How do you grip a patch of protein that is partly greasy and partly charged? The site here, on the bacterial enzyme 2-C-methyl-D-erythritol 2,4-cyclodiphosphate synthase, is a loop beside a helical stretch, with prolines and other nonpolar residues set among arginines and glutamates. A binder has to cover the nonpolar surface without stranding polar groups away from water.

The target: MRIGQGYDIHRLVEGRPLILGGIRIPYEKGLLGHSDADVLTHAIMDALLGAAALRDIGYYFPPEDERWKGADSILLLQQVVQLVGQEGWRIANVDSVVVAEQPKLKPHIPAIQARLAEAMQLSPKQVGVKATTNEKLGPVGQGEAMAAFAVVLLLER

The starting design, a 94-residue minibinder: RRKLSFGEFYNAIVELLEKKGFTYDEISEIMGELSEYGVEFAEEIAEFEEEIEEEGEGELSEEERKELAEELKAELMKEKPPEAIKRILKKLNQ

All structures and outcomes here are computed, not measured. Each trial mutates the best design so far, the incumbent, and is compared with it.

With aspartate in place of Glu15, leucine in place of Tyr24 and asparagine in place of Ser35, how well does this binder bind?

Result: Probably less well than before. In the starting design, Glu15 forms a salt bridge with the target's Arg24, Tyr24 lies against target residues Pro26, Tyr27 and Glu28, and Ser35 hydrogen-bonds to the backbone of the target's Pro107. The variant has no reliable pose, and any of these mutations could be responsible.

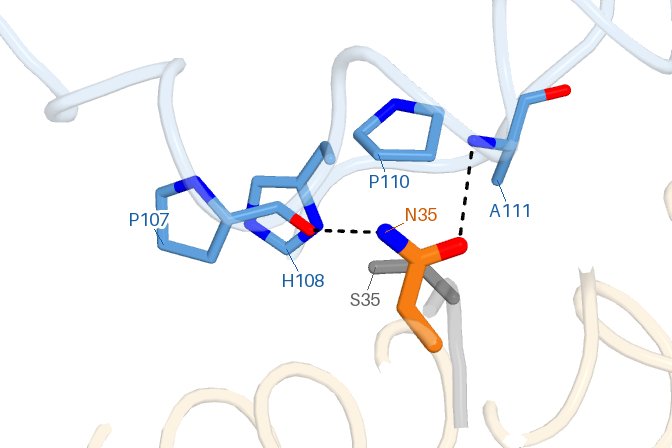
Asparagine in place of Ser35 near target Pro107, His108 and Ala111, with the old side chain gray, the new one orange and the target blue. Only one of the repeated predictions is pictured each time, with dashes for its possible hydrogen bonds; the text follows the consensus of the predictions, so the two can differ.

Is aspartate in place of Tyr24, on its own, a neutral change?

Result: No, it is predicted to be detrimental. Besides covering the target's loop, this tyrosine in the binder's second helix hydrogen-bonds to the backbone of target Tyr27. No dependable pose emerges with aspartate, but a short, charged side chain is plausibly a poor substitute for a broad ring.

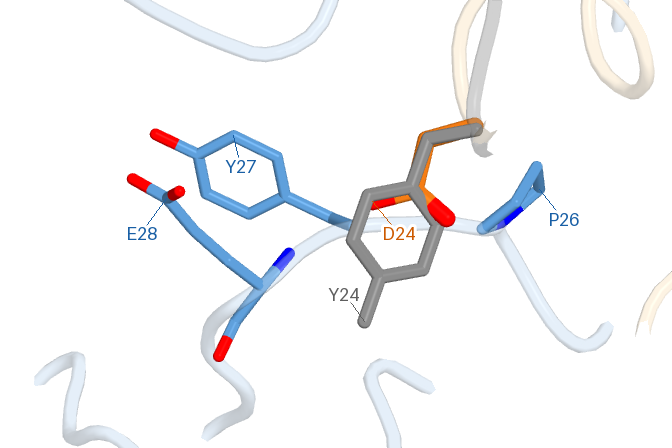
Aspartate in place of Tyr24, with target Pro26, Tyr27 and Glu28.

Do serine in place of Phe6, leucine in place of Glu18 and isoleucine in place of Val39 leave binding unchanged?

Result: No, predicted binding goes down sharply. Phe6 rests on the target's Ala111, Glu18 pairs with its Arg24, and Val39 grazes its Ala114. The variant cannot be placed with confidence, though giving up both an aromatic ring and a salt bridge could explain the drop.

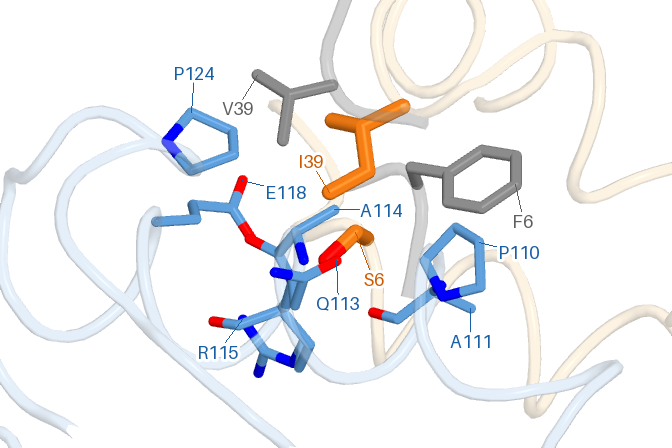
Serine in place of Phe6 and isoleucine in place of Val39, overlaid on the earlier pose, near target Ala111 and Ala114.

Is the interaction likely to be reinforced by leucine in place of Phe6 and serine in place of Tyr10?

Result: No, it is likely undermined, according to the prediction. Both rings, on the binder's first helix, touch the target's Ala111, and Tyr10 also packs against target Ile23 and hydrogen-bonds to His108. The new pose is uncertain. Serine retains a hydroxyl but presumably lacks the reach to use it the same way.

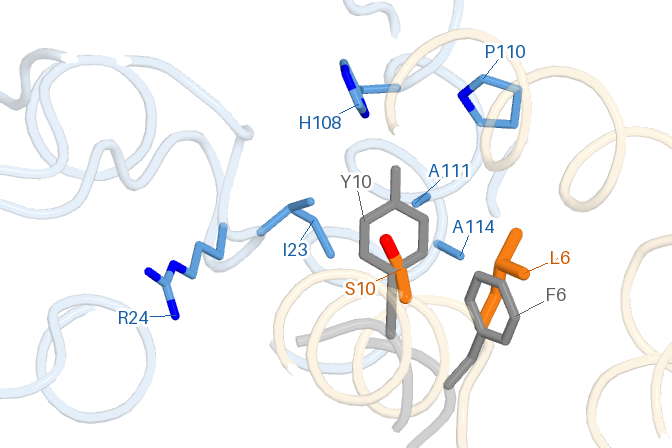
Leucine in place of Phe6 and serine in place of Tyr10, near target Ile23, His108 and Ala111.

Would tyrosine in place of Glu18, leucine in place of Ile27 and lysine in place of Gly32 make a stronger or a weaker candidate?

Result: Weaker, the prediction suggests. Tyrosine cannot reproduce the salt bridge from Glu18 to the target's Arg24. Ile27 sits on the target's Pro26, and Gly32 brushes its Pro107, where lysine adds bulk and charge. With no trustworthy pose, these effects cannot be separated.

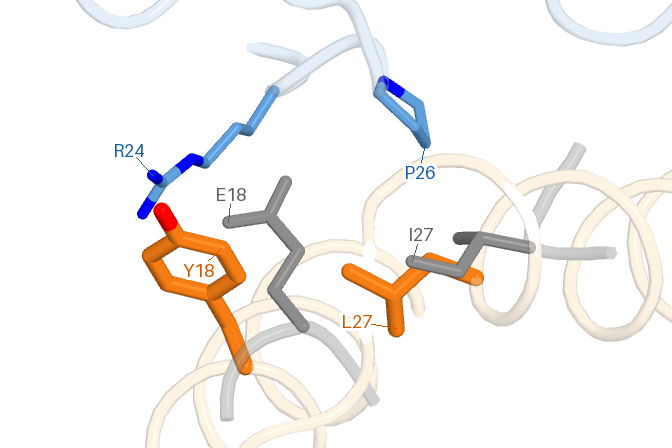
Tyrosine in place of Glu18 and leucine in place of Ile27, with target Arg24 and Pro26.

Might leucine in place of Ile13 make this a weaker binder?

Result: Not weaker; it is predicted to be stronger, and becomes the incumbent. Neither residue makes steady contact with the target, so the interface offers no explanation. Leucine generally suits helices better than isoleucine does, and may steady the first helix.

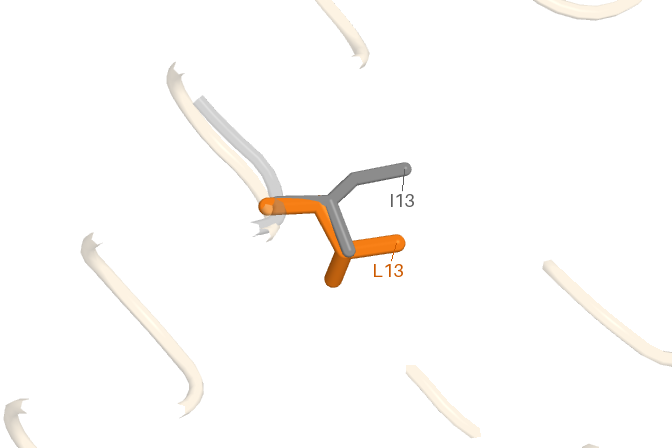
Leucine in place of Ile13, with no target residue close enough to draw.

With methionine in place of Ile27, how well does the design bind?

Result: Probably better than before, and the mutation is kept. Both side chains pack against the target's Pro26, but now the binder's Met31 joins in, while Ser35 gains packing and a backbone hydrogen bond with target His108. Meanwhile, Asn11 and Glu15 stop packing against the target's Arg24, and the Glu15 salt bridge goes. Flexible, unbranched methionine may let the second helix settle more comfortably.

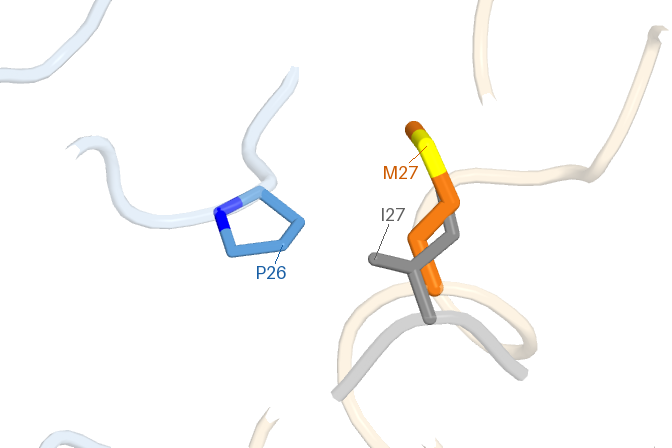
Methionine in place of Ile27, beside target Pro26.

Are alanine in place of Met31, arginine in place of Tyr37 and leucine in place of Phe48 neutral as a set?

Result: No, they are predicted to be beneficial, and all three carry forward. Ala31 gives up methionine's contact with the target's Pro26 and only skims its His108, while the binder's Ser28 now packs against that proline. Ser35 loses its hydrogen bond to target His108. Positions 37 and 48 have no steady target contact before or after, and no single mutation can take the credit.

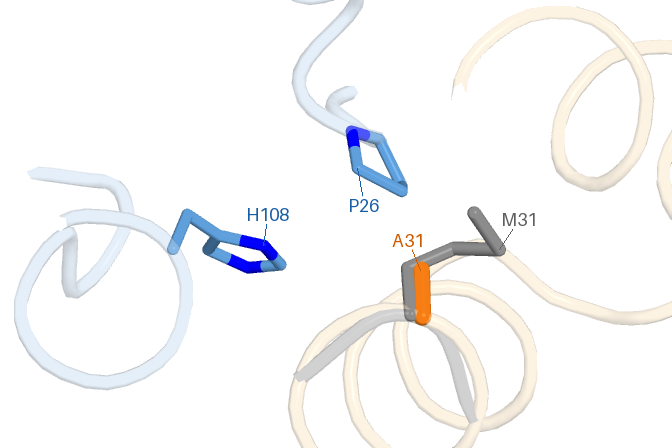
Alanine in place of Met31, with target Pro26 and His108.

Do methionine in place of Tyr10, alanine in place of Val14 and aspartate in place of Glu36 leave binding unchanged?

Result: No, computed binding falls a long way. Met10 holds none of tyrosine's contacts with target Ile23, His108 and Ala111. Ala14 still meets the target's Arg24 but no longer its Pro26, and Asp36 only grazes the target's Pro107, against which glutamate packs. Thinner coverage of both the loop and the helix is the likely cause.

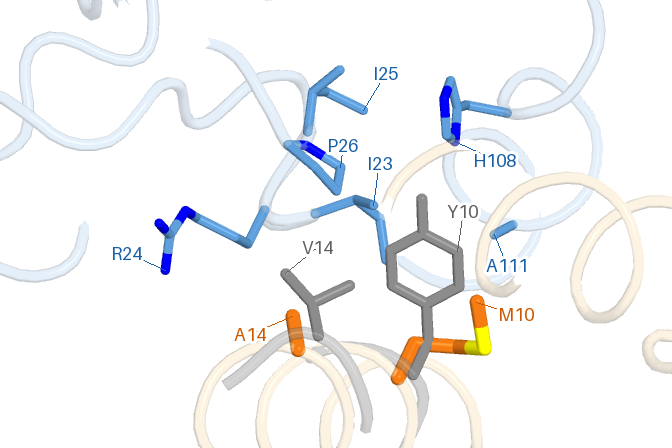
Methionine in place of Tyr10 and alanine in place of Val14, with target Ile23, Arg24, Pro26, His108 and Ala111.

Is the interaction likely to be reinforced by phenylalanine in place of Ile45, lysine in place of Glu67 and leucine in place of Glu75?

Result: Yes, it is predicted to be reinforced, and this variant takes over as incumbent. These positions lie in the binder's third and fourth helices, with no lasting target contact in either version. Contacts do not explain the gain, which may come through the binder's own fold.

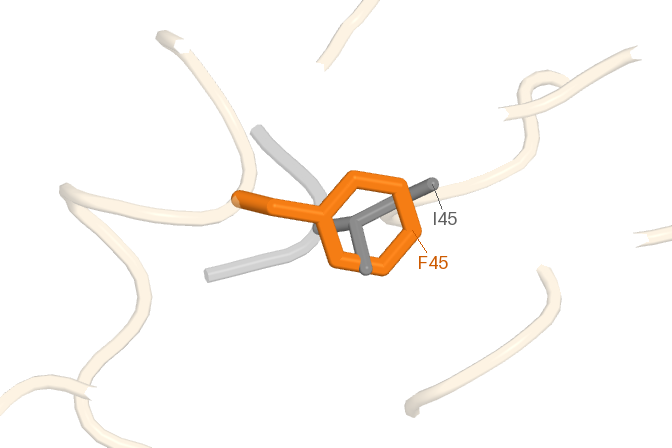
Phenylalanine in place of Ile45, with no target residue within drawing range.

Would leucine in place of Ser5, proline in place of Glu8 and glutamine in place of Glu18 give a stronger or a weaker candidate?

Result: Much weaker, it seems from the prediction. Leu5 trades a hydrogen bond to the target's Glu118 for simple packing, and Gln18 reduces the salt bridge with its Arg24 to a hydrogen bond. Pro8 leans on the target's Arg115 but may strain the first helix. The binder's Ser28 also loses its packing against target Pro26 and a hydrogen bond to His108.

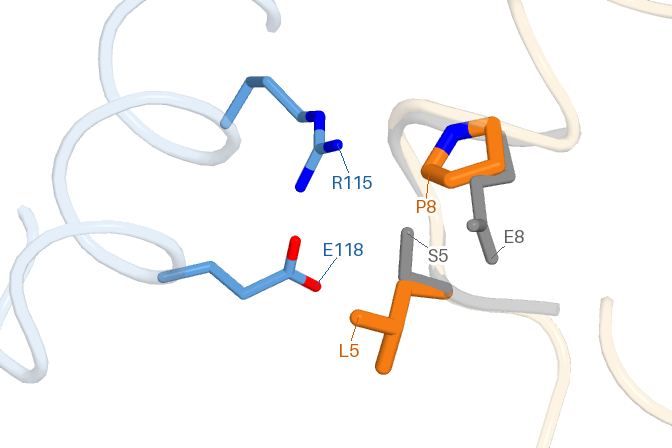
Leucine in place of Ser5 and proline in place of Glu8, with target Arg115 and Glu118.

Might histidine in place of Glu8, glycine in place of Ala31 and proline in place of Glu36 weaken the binder?

Result: Yes, it is a far weaker binder in the prediction. His8 gains a hydrogen bond to the target's Arg115, Gly31 barely reaches its Pro107, and Pro36 packs against its Pro110 instead of Pro107. Elsewhere, the binder's Ser28 lets go of target Pro26 and His108, and Val39 of Pro110. Glycine and proline both tend to destabilize helices, so the second helix may be suffering.

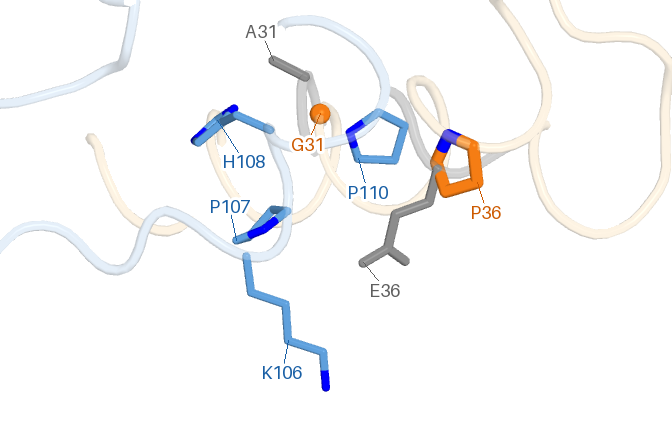
Proline in place of Glu36 and glycine in place of Ala31, near target Pro107, His108 and Pro110.

With aspartate in place of Glu8, aspartate in place of Asn11 and alanine in place of Gly32, how well does it bind?

Result: Probably far less well than before. Both aspartates form salt bridges with the target's Arg115, and Ala32 packs against its Pro107, which all sounds attractive. But Asp11 keeps only the backbone hydrogen bond to target Arg24, losing asparagine's bond to the Gly22 backbone and its packing against Ile23. An amide can donate hydrogen bonds where a carboxylate cannot, which may matter more than the added charge pairs.

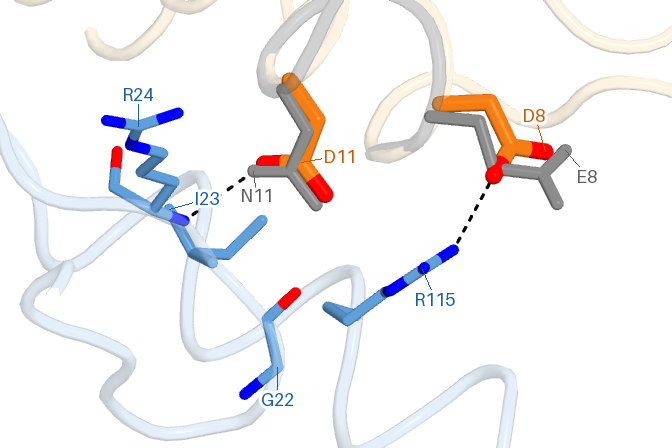
Aspartate in place of both Asn11 and Glu8, with target Gly22, Ile23, Arg24 and Arg115.

Is alanine in place of Glu8 a neutral change?

Result: No, it is computed to be detrimental. Glu8 only brushes the target's Arg115, and alanine has no steady contact at all. Opposite charges attract without close packing, so the glutamate may contribute more than its light touch suggests.

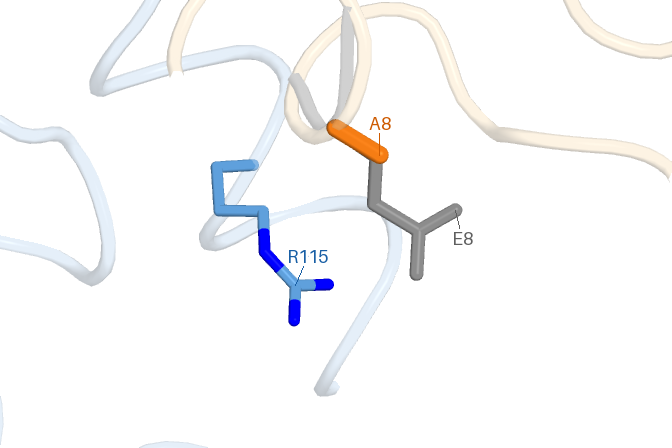
Alanine in place of Glu8, near target Arg115.

Does lysine in place of Glu15 leave binding unchanged?

Result: Yes, predicted binding is about the same, and the incumbent stays. By this stage Glu15 hardly touches the target's Arg24. Lysine packs against that arginine while bringing a like charge close, and the two effects may roughly cancel.

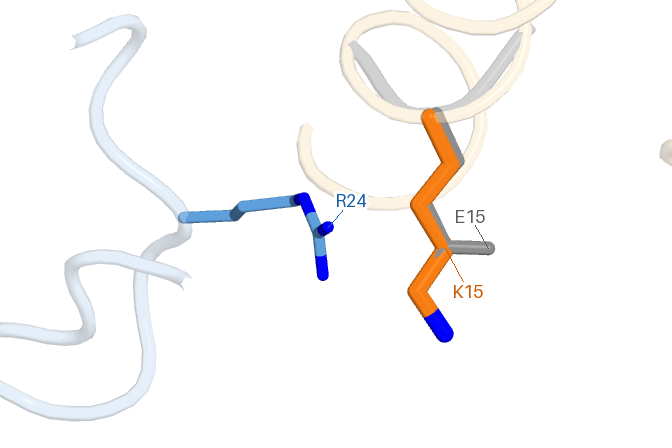
Lysine in place of Glu15, beside target Arg24.

Is the interaction likely to be reinforced by phenylalanine in place of Glu8?

Result: No, the prediction has it undermined. An aromatic ring can stack on an arginine, but this one finds no steady contact with the target's Arg115. Alanine and phenylalanine differ greatly in size yet both lose, which points toward the missing charge.

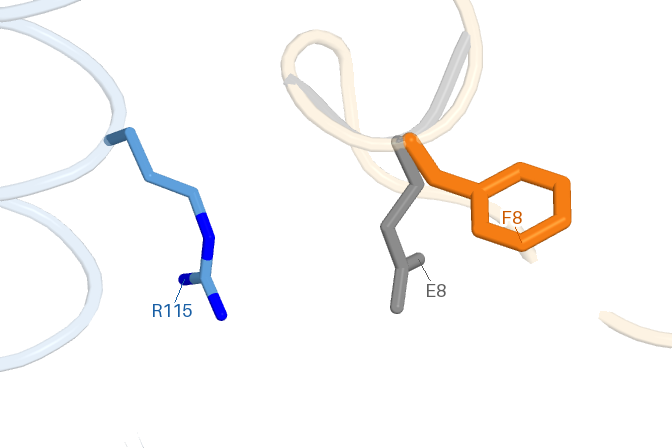
Phenylalanine in place of Glu8, near target Arg115.

Would methionine in place of Glu18, glycine in place of Ala31 and glutamate in place of Ser35 make a stronger or a weaker candidate?

Result: Far weaker, going by the prediction, and no convincing pose is found. Methionine cannot supply the salt bridge to the target's Arg24, and glycine may loosen the helix near its His108. Ser35 hydrogen-bonds to the backbone of target Pro107 and Ala111, a close fit that a longer, charged side chain would probably struggle to match.

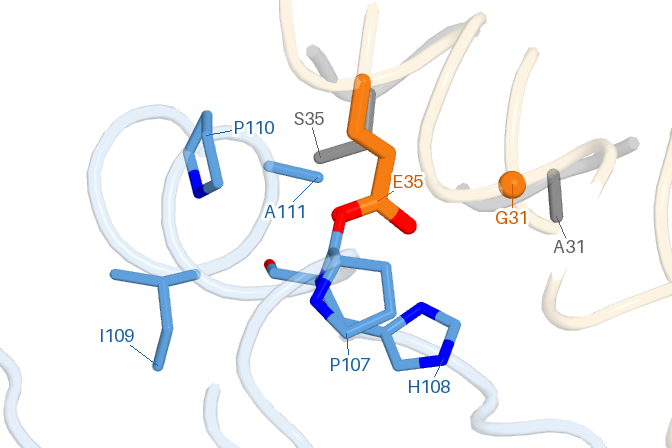
Glutamate in place of Ser35 and glycine in place of Ala31, near target Pro107, His108 and Ala111.

Might alanine in place of Gly7 and alanine in place of Leu72 weaken the binder?

Result: Not weaker; the pair is predicted to strengthen it, and both are kept. Gly7 just skims the target's Ile23 and Arg115, whereas Ala7 packs against Arg115, and the binder's Ser35 gains packing against target His108. The added methyl may fill a gap and firm up the first helix. Position 72 makes no steady target contact, but a contribution from it cannot be excluded.

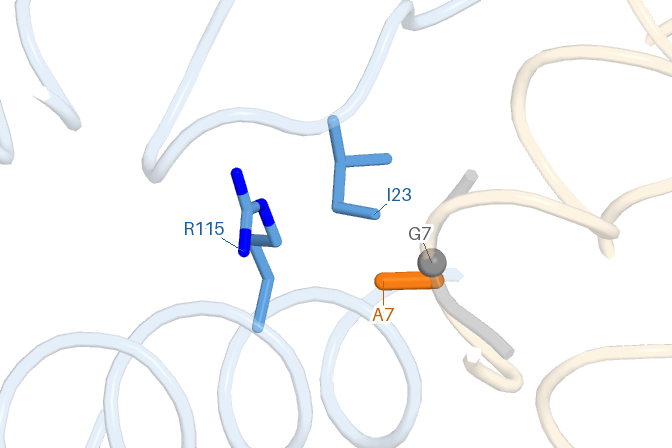
Alanine in place of Gly7, with target Ile23 and Arg115.

That variant is the best overall, with a confidently modelled interface and far better predicted binding than the start. It carries Ala7, Leu13, Met27, Ala31, Arg37, Phe45, Leu48, Lys67, Ala72 and Leu75.

The final design: RRKLSFAEFYNALVELLEKKGFTYDEMSEIAGELSERGVEFAEEFAELEEEIEEEGEGELSEEERKKLAEEAKALLMKEKPPEAIKRILKKLNQ

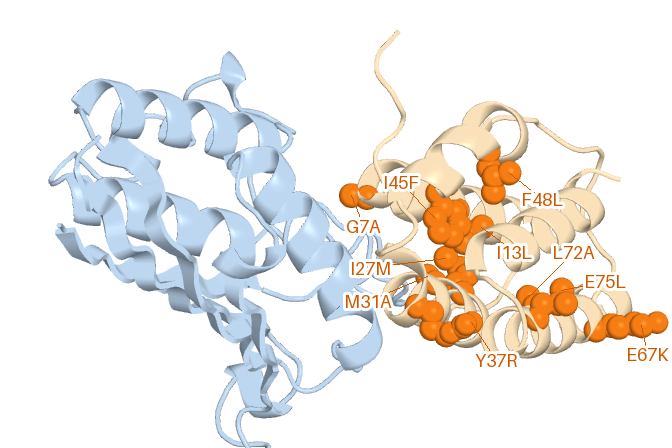
The whole final complex, with the target pale blue, the binder pale orange and side chains that differ from the start as orange spheres.

So what does this target want? The predictions favor nonpolar cover from the binder's first two helices: aromatic Phe6 and Tyr10 over target Ala111, with Tyr10 also reaching Ile23 and His108, and Val14, Tyr24 and flexible Met27 around target Pro26. Small Ala7 fits against the target's Arg115, and Glu36 rests on its Pro107.

They also favor well-placed, uncharged hydrogen-bonding groups: Asn11 for the backbone of target Gly22 and Arg24, Ser35 for that of target Pro107 and Ala111, Ser28 for target His108 and Ser5 for target Glu118. Glutamates are preferred at binder positions 8 and 18, facing the target's Arg115 and Arg24, while position 15 tolerates either charge. Only the preferences at positions 8, 13, 15, 24 and 27 are tested singly, so the others are less certain.

The predictions count against shrinking the interface aromatics, removing those two glutamates, introducing glycine or proline into the contacting helices, and trading backbone hydrogen bonds for extra charge.